A nanobody against succinate dehydrogenase assembly factor 2

The starting design was a nanobody (VHH) modelled against a largely helical site on succinate dehydrogenase assembly factor 2 from Roseobacteraceae. All structures and binding effects here were predicted from computer models of the interface, and none was measured. Residues are numbered sequentially along each chain, without an antibody numbering scheme.

Target sequence: MTNVSDNEARLKRARMRSMRRGIKEMDLILVAYCEARLTTMDPATLTQYESLLNENDQDLYQWVSGQAEAPETLQTMVADIRSVALLATGGVGLRG

Starting nanobody: EVQLVESGGGLVQAGGSLRLSCVASGIPSLSNLMAWYRQPPGNERDWVATILGDLILYADSVKGRFTVSRDNAKNTLYLQMNSLEPEDTATYYCWDFRNGIWGQGTLVTVSS

In CDR1, the binder's N32 hydrogen-bonded to target Y61 and rested against S65, while L33 lay on target E25 and I29. In CDR2, L52 reached target I29, S65, R82 and L86, and D54 formed a salt bridge with target R82. The binder's L55, L57, T50 and framework W47 covered the target helix from R82 to G90, with T50 hydrogen-bonded to T89. In CDR3, F97 met target L28, T89 and L94, and R98 paired with target E25. Each mutant was made from the best design so far, called the parent sequence, and compared with it.

The predicted effect of the binder mutation D54P was much weaker binding. The aspartate had paired with target R82, and the mutant could not be placed reliably on the target. Proline removes the charge and the backbone NH and restricts the loop's shape, any of which may have mattered.

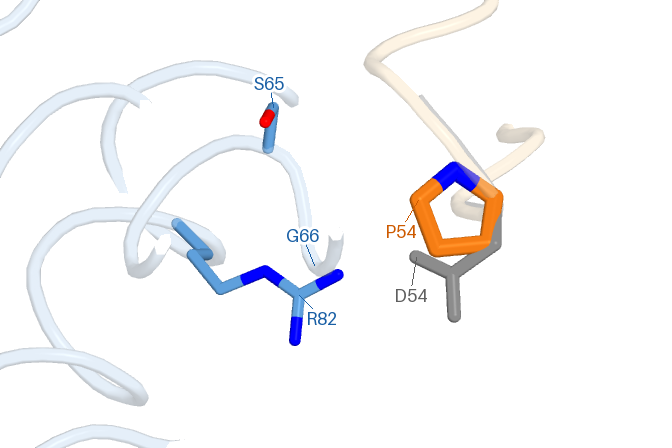
D54P laid onto the parent's pose near target S65, G66 and R82, with the old side chain gray, the new one orange and target residues blue. Here and below, any dashes link polar atoms that lie close in one sampled model; a bond that most other predictions lack is treated as absent in the text.

In predicted binding, N32L/L57K was a step backward from the parent sequence. L32 gave up the hydrogen bond to target Y61 but lay against Y61, S65 and E25, bonding to E25 through the backbone. K57 kept target L86 and lost L87, and the binder's L52 traded target I29 for V64. Lysine is plausibly a poor partner for two leucines, though neither mutation was tested alone.

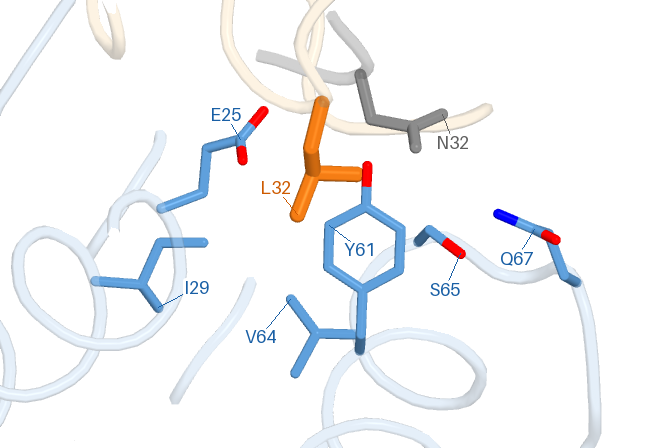
N32L with target E25, I29, Y61, V64, S65 and Q67.

Predicted affinity for the R98Q mutant fell sharply. Glutamine could not reproduce the arginine's salt bridge with target E25, and no dependable binding arrangement emerged.

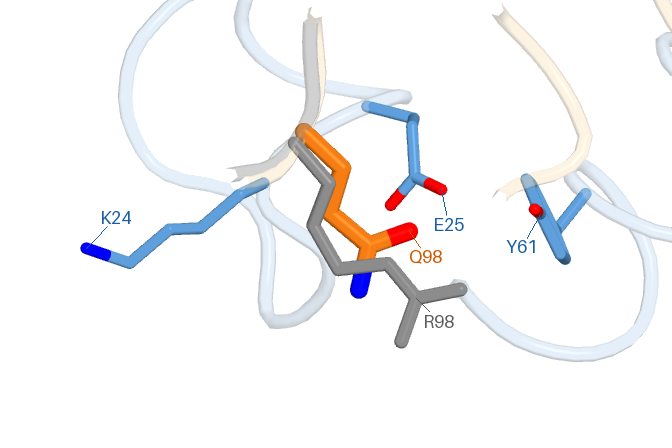
R98Q laid onto the parent's pose near target K24, E25 and Y61.

R98G was expected to strengthen binding. Glycine gave up the same salt bridge and only grazed target K24 and E25, while the binder's N32 lay less closely against target Y61. These contacts did not explain the gain, although glycine may have let CDR3 relax in a way glutamine could not. This mutant became the parent sequence.

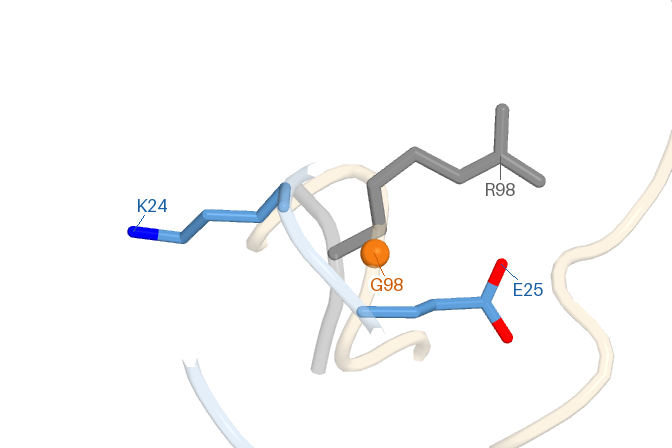
R98G with target K24 and E25.

L55F/L57M was neither a gain nor a loss in modelled binding. F55 kept target R82 but left L86 for S65 and G66, and M57 covered target L86 and L87 as leucine had. Backbone hydrogen bonds to target Y61 and S65 appeared while others to E25 and R82 disappeared, suggesting an even trade. The parent sequence was kept.

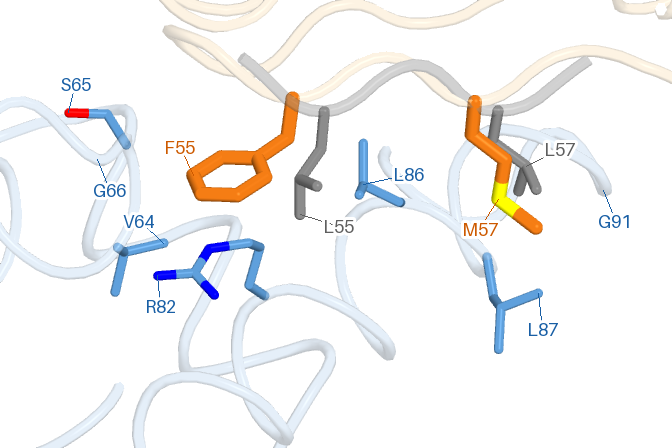
L55F/L57M with target V64, S65, G66, R82, L86, L87 and G91.

Computed affinity went down for N32M/G98R. R98 restored the salt bridge with target E25 and also touched K24. M32 lay against target E25, Y61 and S65 but lacked the asparagine's hydrogen bond to Y61 and its contact with Q67. The binder's L52 also gained target V64 while losing S65 and a backbone bond to R82. Since arginine had already trailed glycine in a similar background, methionine was not necessarily at fault.

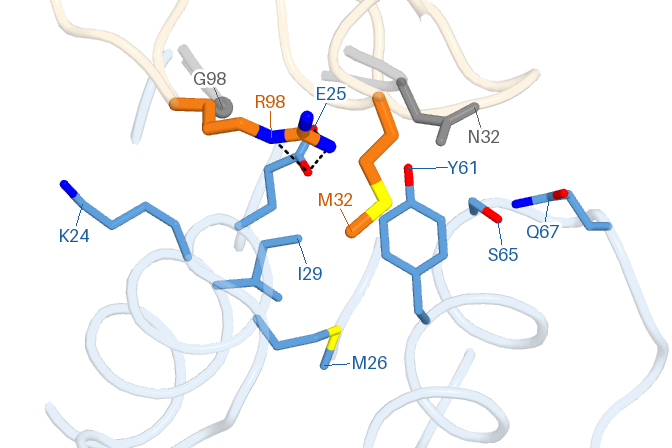
N32M/G98R with target K24, E25, M26, I29, Y61, S65 and Q67.

The modelled effect of G53S was a large loss of binding. The glycine had only brushed target S65 and R82, yet the mutant had no reliable fit. Lost contacts could hardly explain this, and the CDR2 turn may favor a backbone shape that glycine adopts most easily.

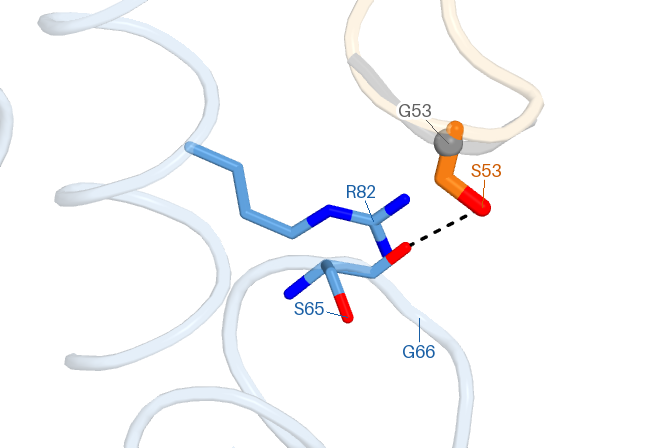
G53S with target S65, G66 and R82.

For predicted binding, L55I/L57W was a setback. I55 moved from target L86 toward S65 and G66 while keeping R82, and W57 lay on target R82 and L86 without reaching L87. The nanobody shifted, and its T50 lost contact with target L86. The bulky tryptophan may have forced that movement, but its effect was not separated from the isoleucine's.

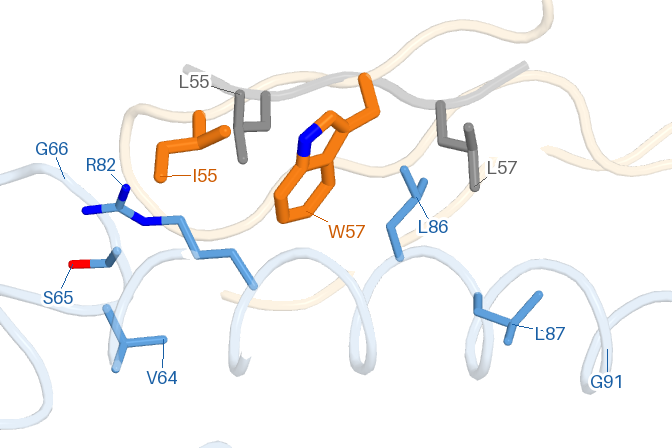
L55I/L57W with target V64, S65, G66, R82, L86, L87 and G91.

Predicted affinity dropped steeply for T50G/L52F. T50 had touched target L86 and hydrogen-bonded to T89, and L52 had sat among target I29, S65, R82 and L86. The mutant could not be positioned with confidence. Glycine may have left a gap, phenylalanine may have crowded its neighbours, or both.

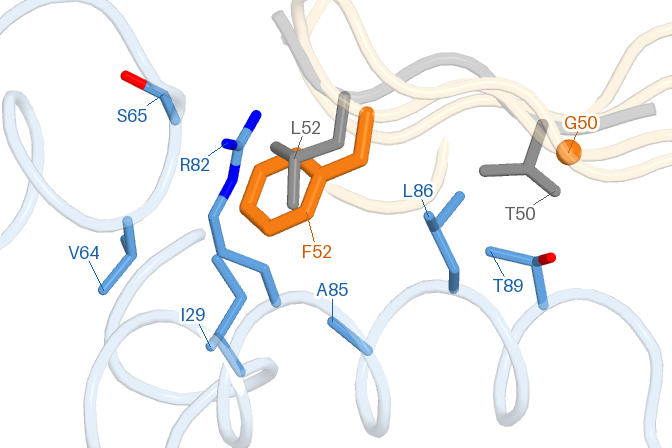
T50G/L52F with target I29, V64, S65, R82, A85, L86 and T89.

L52N was expected to make binding much weaker. Asparagine kept target S65, L86 and the backbone bond to R82, and added a hydrogen bond to the backbone of target V64. However, it no longer lay against I29 or R82. The new bond apparently could not repay the cost of putting a polar amide in a partly hydrophobic spot.

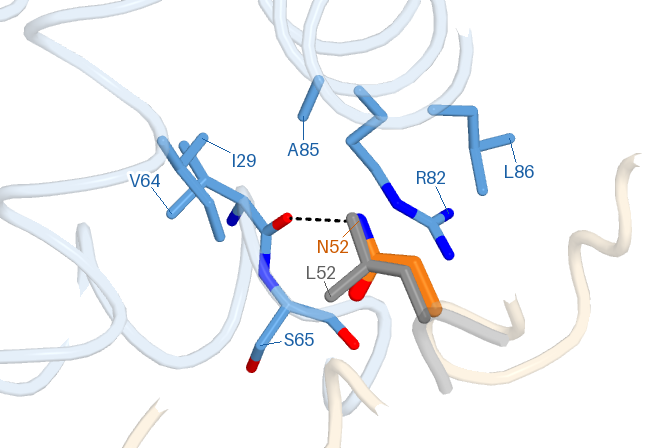
L52N with target I29, V64, S65, R82, A85 and L86.

In modelled binding, G98H was a large step backward. Where glycine had skimmed target K24 and E25, histidine left the complex without a trustworthy arrangement. Like glutamine, it perhaps added bulk without the arginine's reach and dependable positive charge.

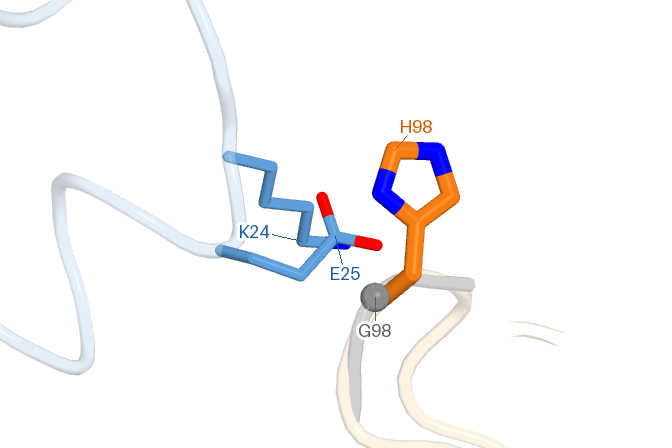
G98H with target K24 and E25.

Predicted affinity went up for L33F/L55F. In the parent sequence, L33 had offered a backbone hydrogen bond to target E25, whereas F33 lay across target E25, I29 and T89. F55 again left target L86 for S65 and G66 while keeping R82. The binder's D54 gained a backbone bond to target S65, and N32 lost its bonds to target E25 and Y61. The earlier neutral result with F55 hinted that the ring at 33 drove the gain, but that mutant also carried L57M, so the credit remained shared. Both mutations were carried forward.

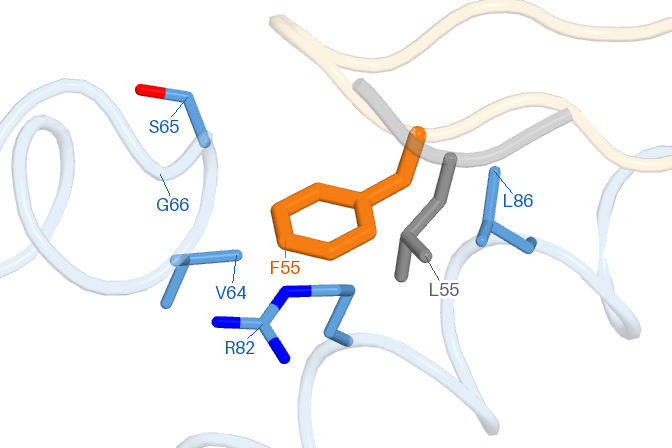
L55F with target V64, S65, G66, R82 and L86.

The predicted effect of N32L/G98R was stronger binding. L32 kept the asparagine's contact with target Y61 and added Q67, while R98 re-formed the salt bridge with target E25. Each mutation had appeared earlier in a less favorable pair, so partners or background evidently mattered. With N32 no longer hydrogen-bonded to Y61 in this parent, a leucine against the aromatic ring may have had little to sacrifice. This mutant became the parent sequence.

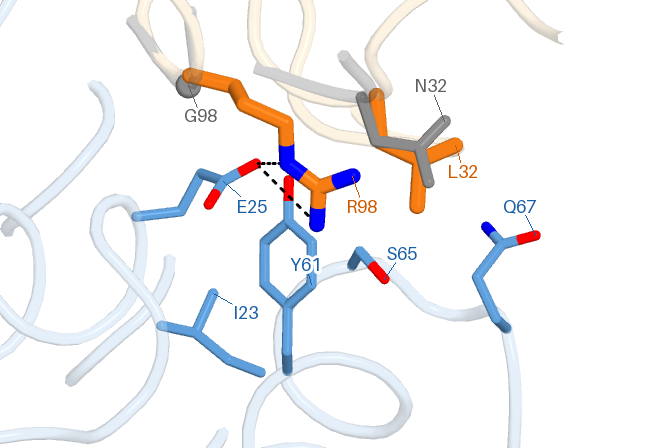
N32L/G98R with target I23, E25, Y61, S65 and Q67.

G53R was a step down from the parent sequence in computed binding. Glycine had scarcely met target S65 and Q67, whereas arginine lay along S65, G66 and Q67 and hydrogen-bonded to the G66 backbone. However, the binder's D54 lost its bonds to target S65 and Q67, and L52 moved off target I29 toward Y61 and V64. As with serine, a side chain here seemed to disturb the loop.

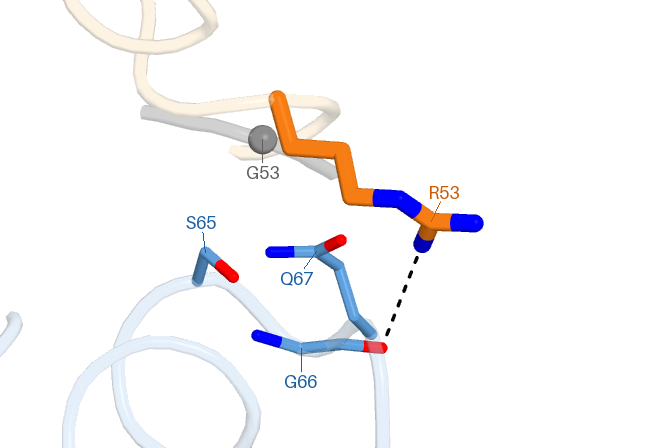
G53R with target S65, G66 and Q67.

Predicted affinity fell a long way for L32G/L52V. G32 lost target Q67 and hardly reached Y61, while V52 touched target L86 in place of I29 and S65. The nanobody shifted, breaking contacts from its T50, D54 and F97 to target L86, Q67 and L28, respectively. Shortening both side chains probably left too little to hold it in place.

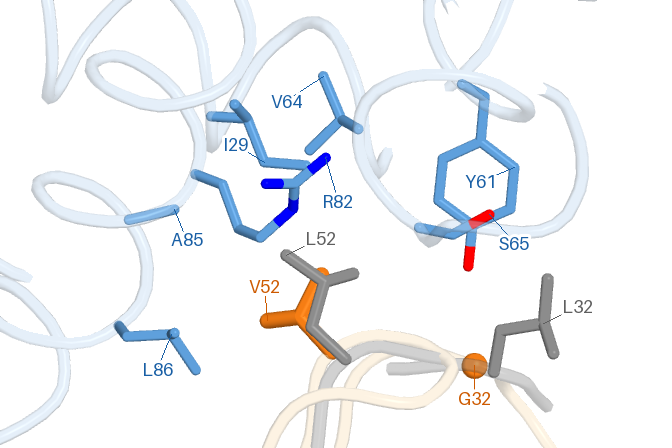
L32G/L52V with target I29, Y61, V64, S65, R82, A85 and L86.

F33V/T50I was expected to weaken binding greatly. F33 had spanned target E25, I29 and T89, and T50 had touched target L86 and hydrogen-bonded to T89. No convincing complex was found for the mutant. Valine lacks the ring's reach and isoleucine lacks the hydroxyl, and either loss could have been responsible.

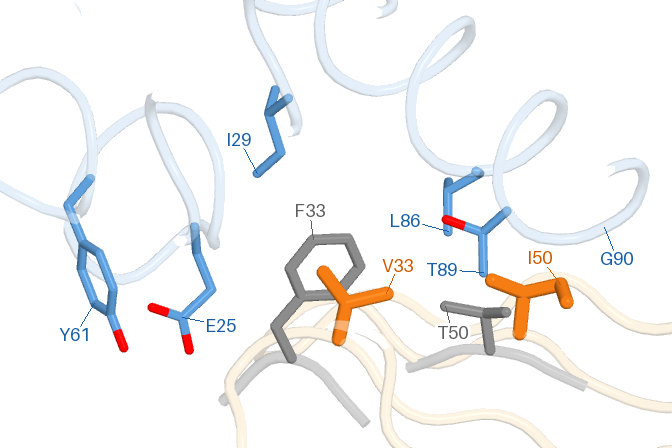
F33V/T50I with target E25, I29, Y61, L86, T89 and G90.

The best design overall carried N32L/L33F/L55F, with R98 restored after its interval as glycine. Its interface was modelled with confidence, and its predicted binding was far better than that of the starting design.

Final nanobody: EVQLVESGGGLVQAGGSLRLSCVASGIPSLSLFMAWYRQPPGNERDWVATILGDFILYADSVKGRFTVSRDNAKNTLYLQMNSLEPEDTATYYCWDFRNGIWGQGTLVTVSS

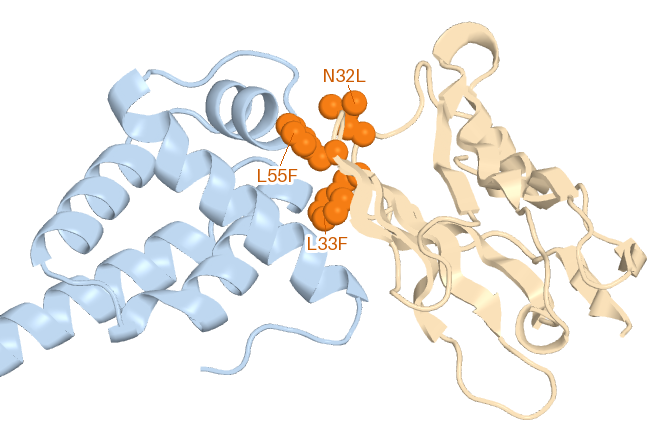
The whole final complex, with the target pale blue, the binder pale orange and side chains that differ from the start as orange spheres.

The predictions favored hydrophobic coverage of the target helices, held by a few polar contacts. On the binder, that meant phenylalanine at 33 across target I29 and T89, leucine at 52 against target I29 and S65, and leucine at 57 on target L86 and L87, where methionine also seemed tolerable. Leucine at 32 beside target Y61 and phenylalanine at 55 beside target S65, G66 and R82 were favored in combination with other changes. The binder's Y37, W47 and F97 gathered around target T89 but were never varied.

For polar contacts, the models favored threonine at 50 bonded to target T89 and aspartate at 54, which ended up bonded to target S65 and Q67. Position 98 suited either arginine paired with target E25 or glycine, depending on the surrounding sequence. The predictions argued against glutamine or histidine at 98, proline at 54, asparagine at 52 and replacing G53. Evidence from paired mutations also cautioned against resizing L52, shrinking 32 or 33, removing the T50 hydroxyl, and placing lysine or tryptophan at 57.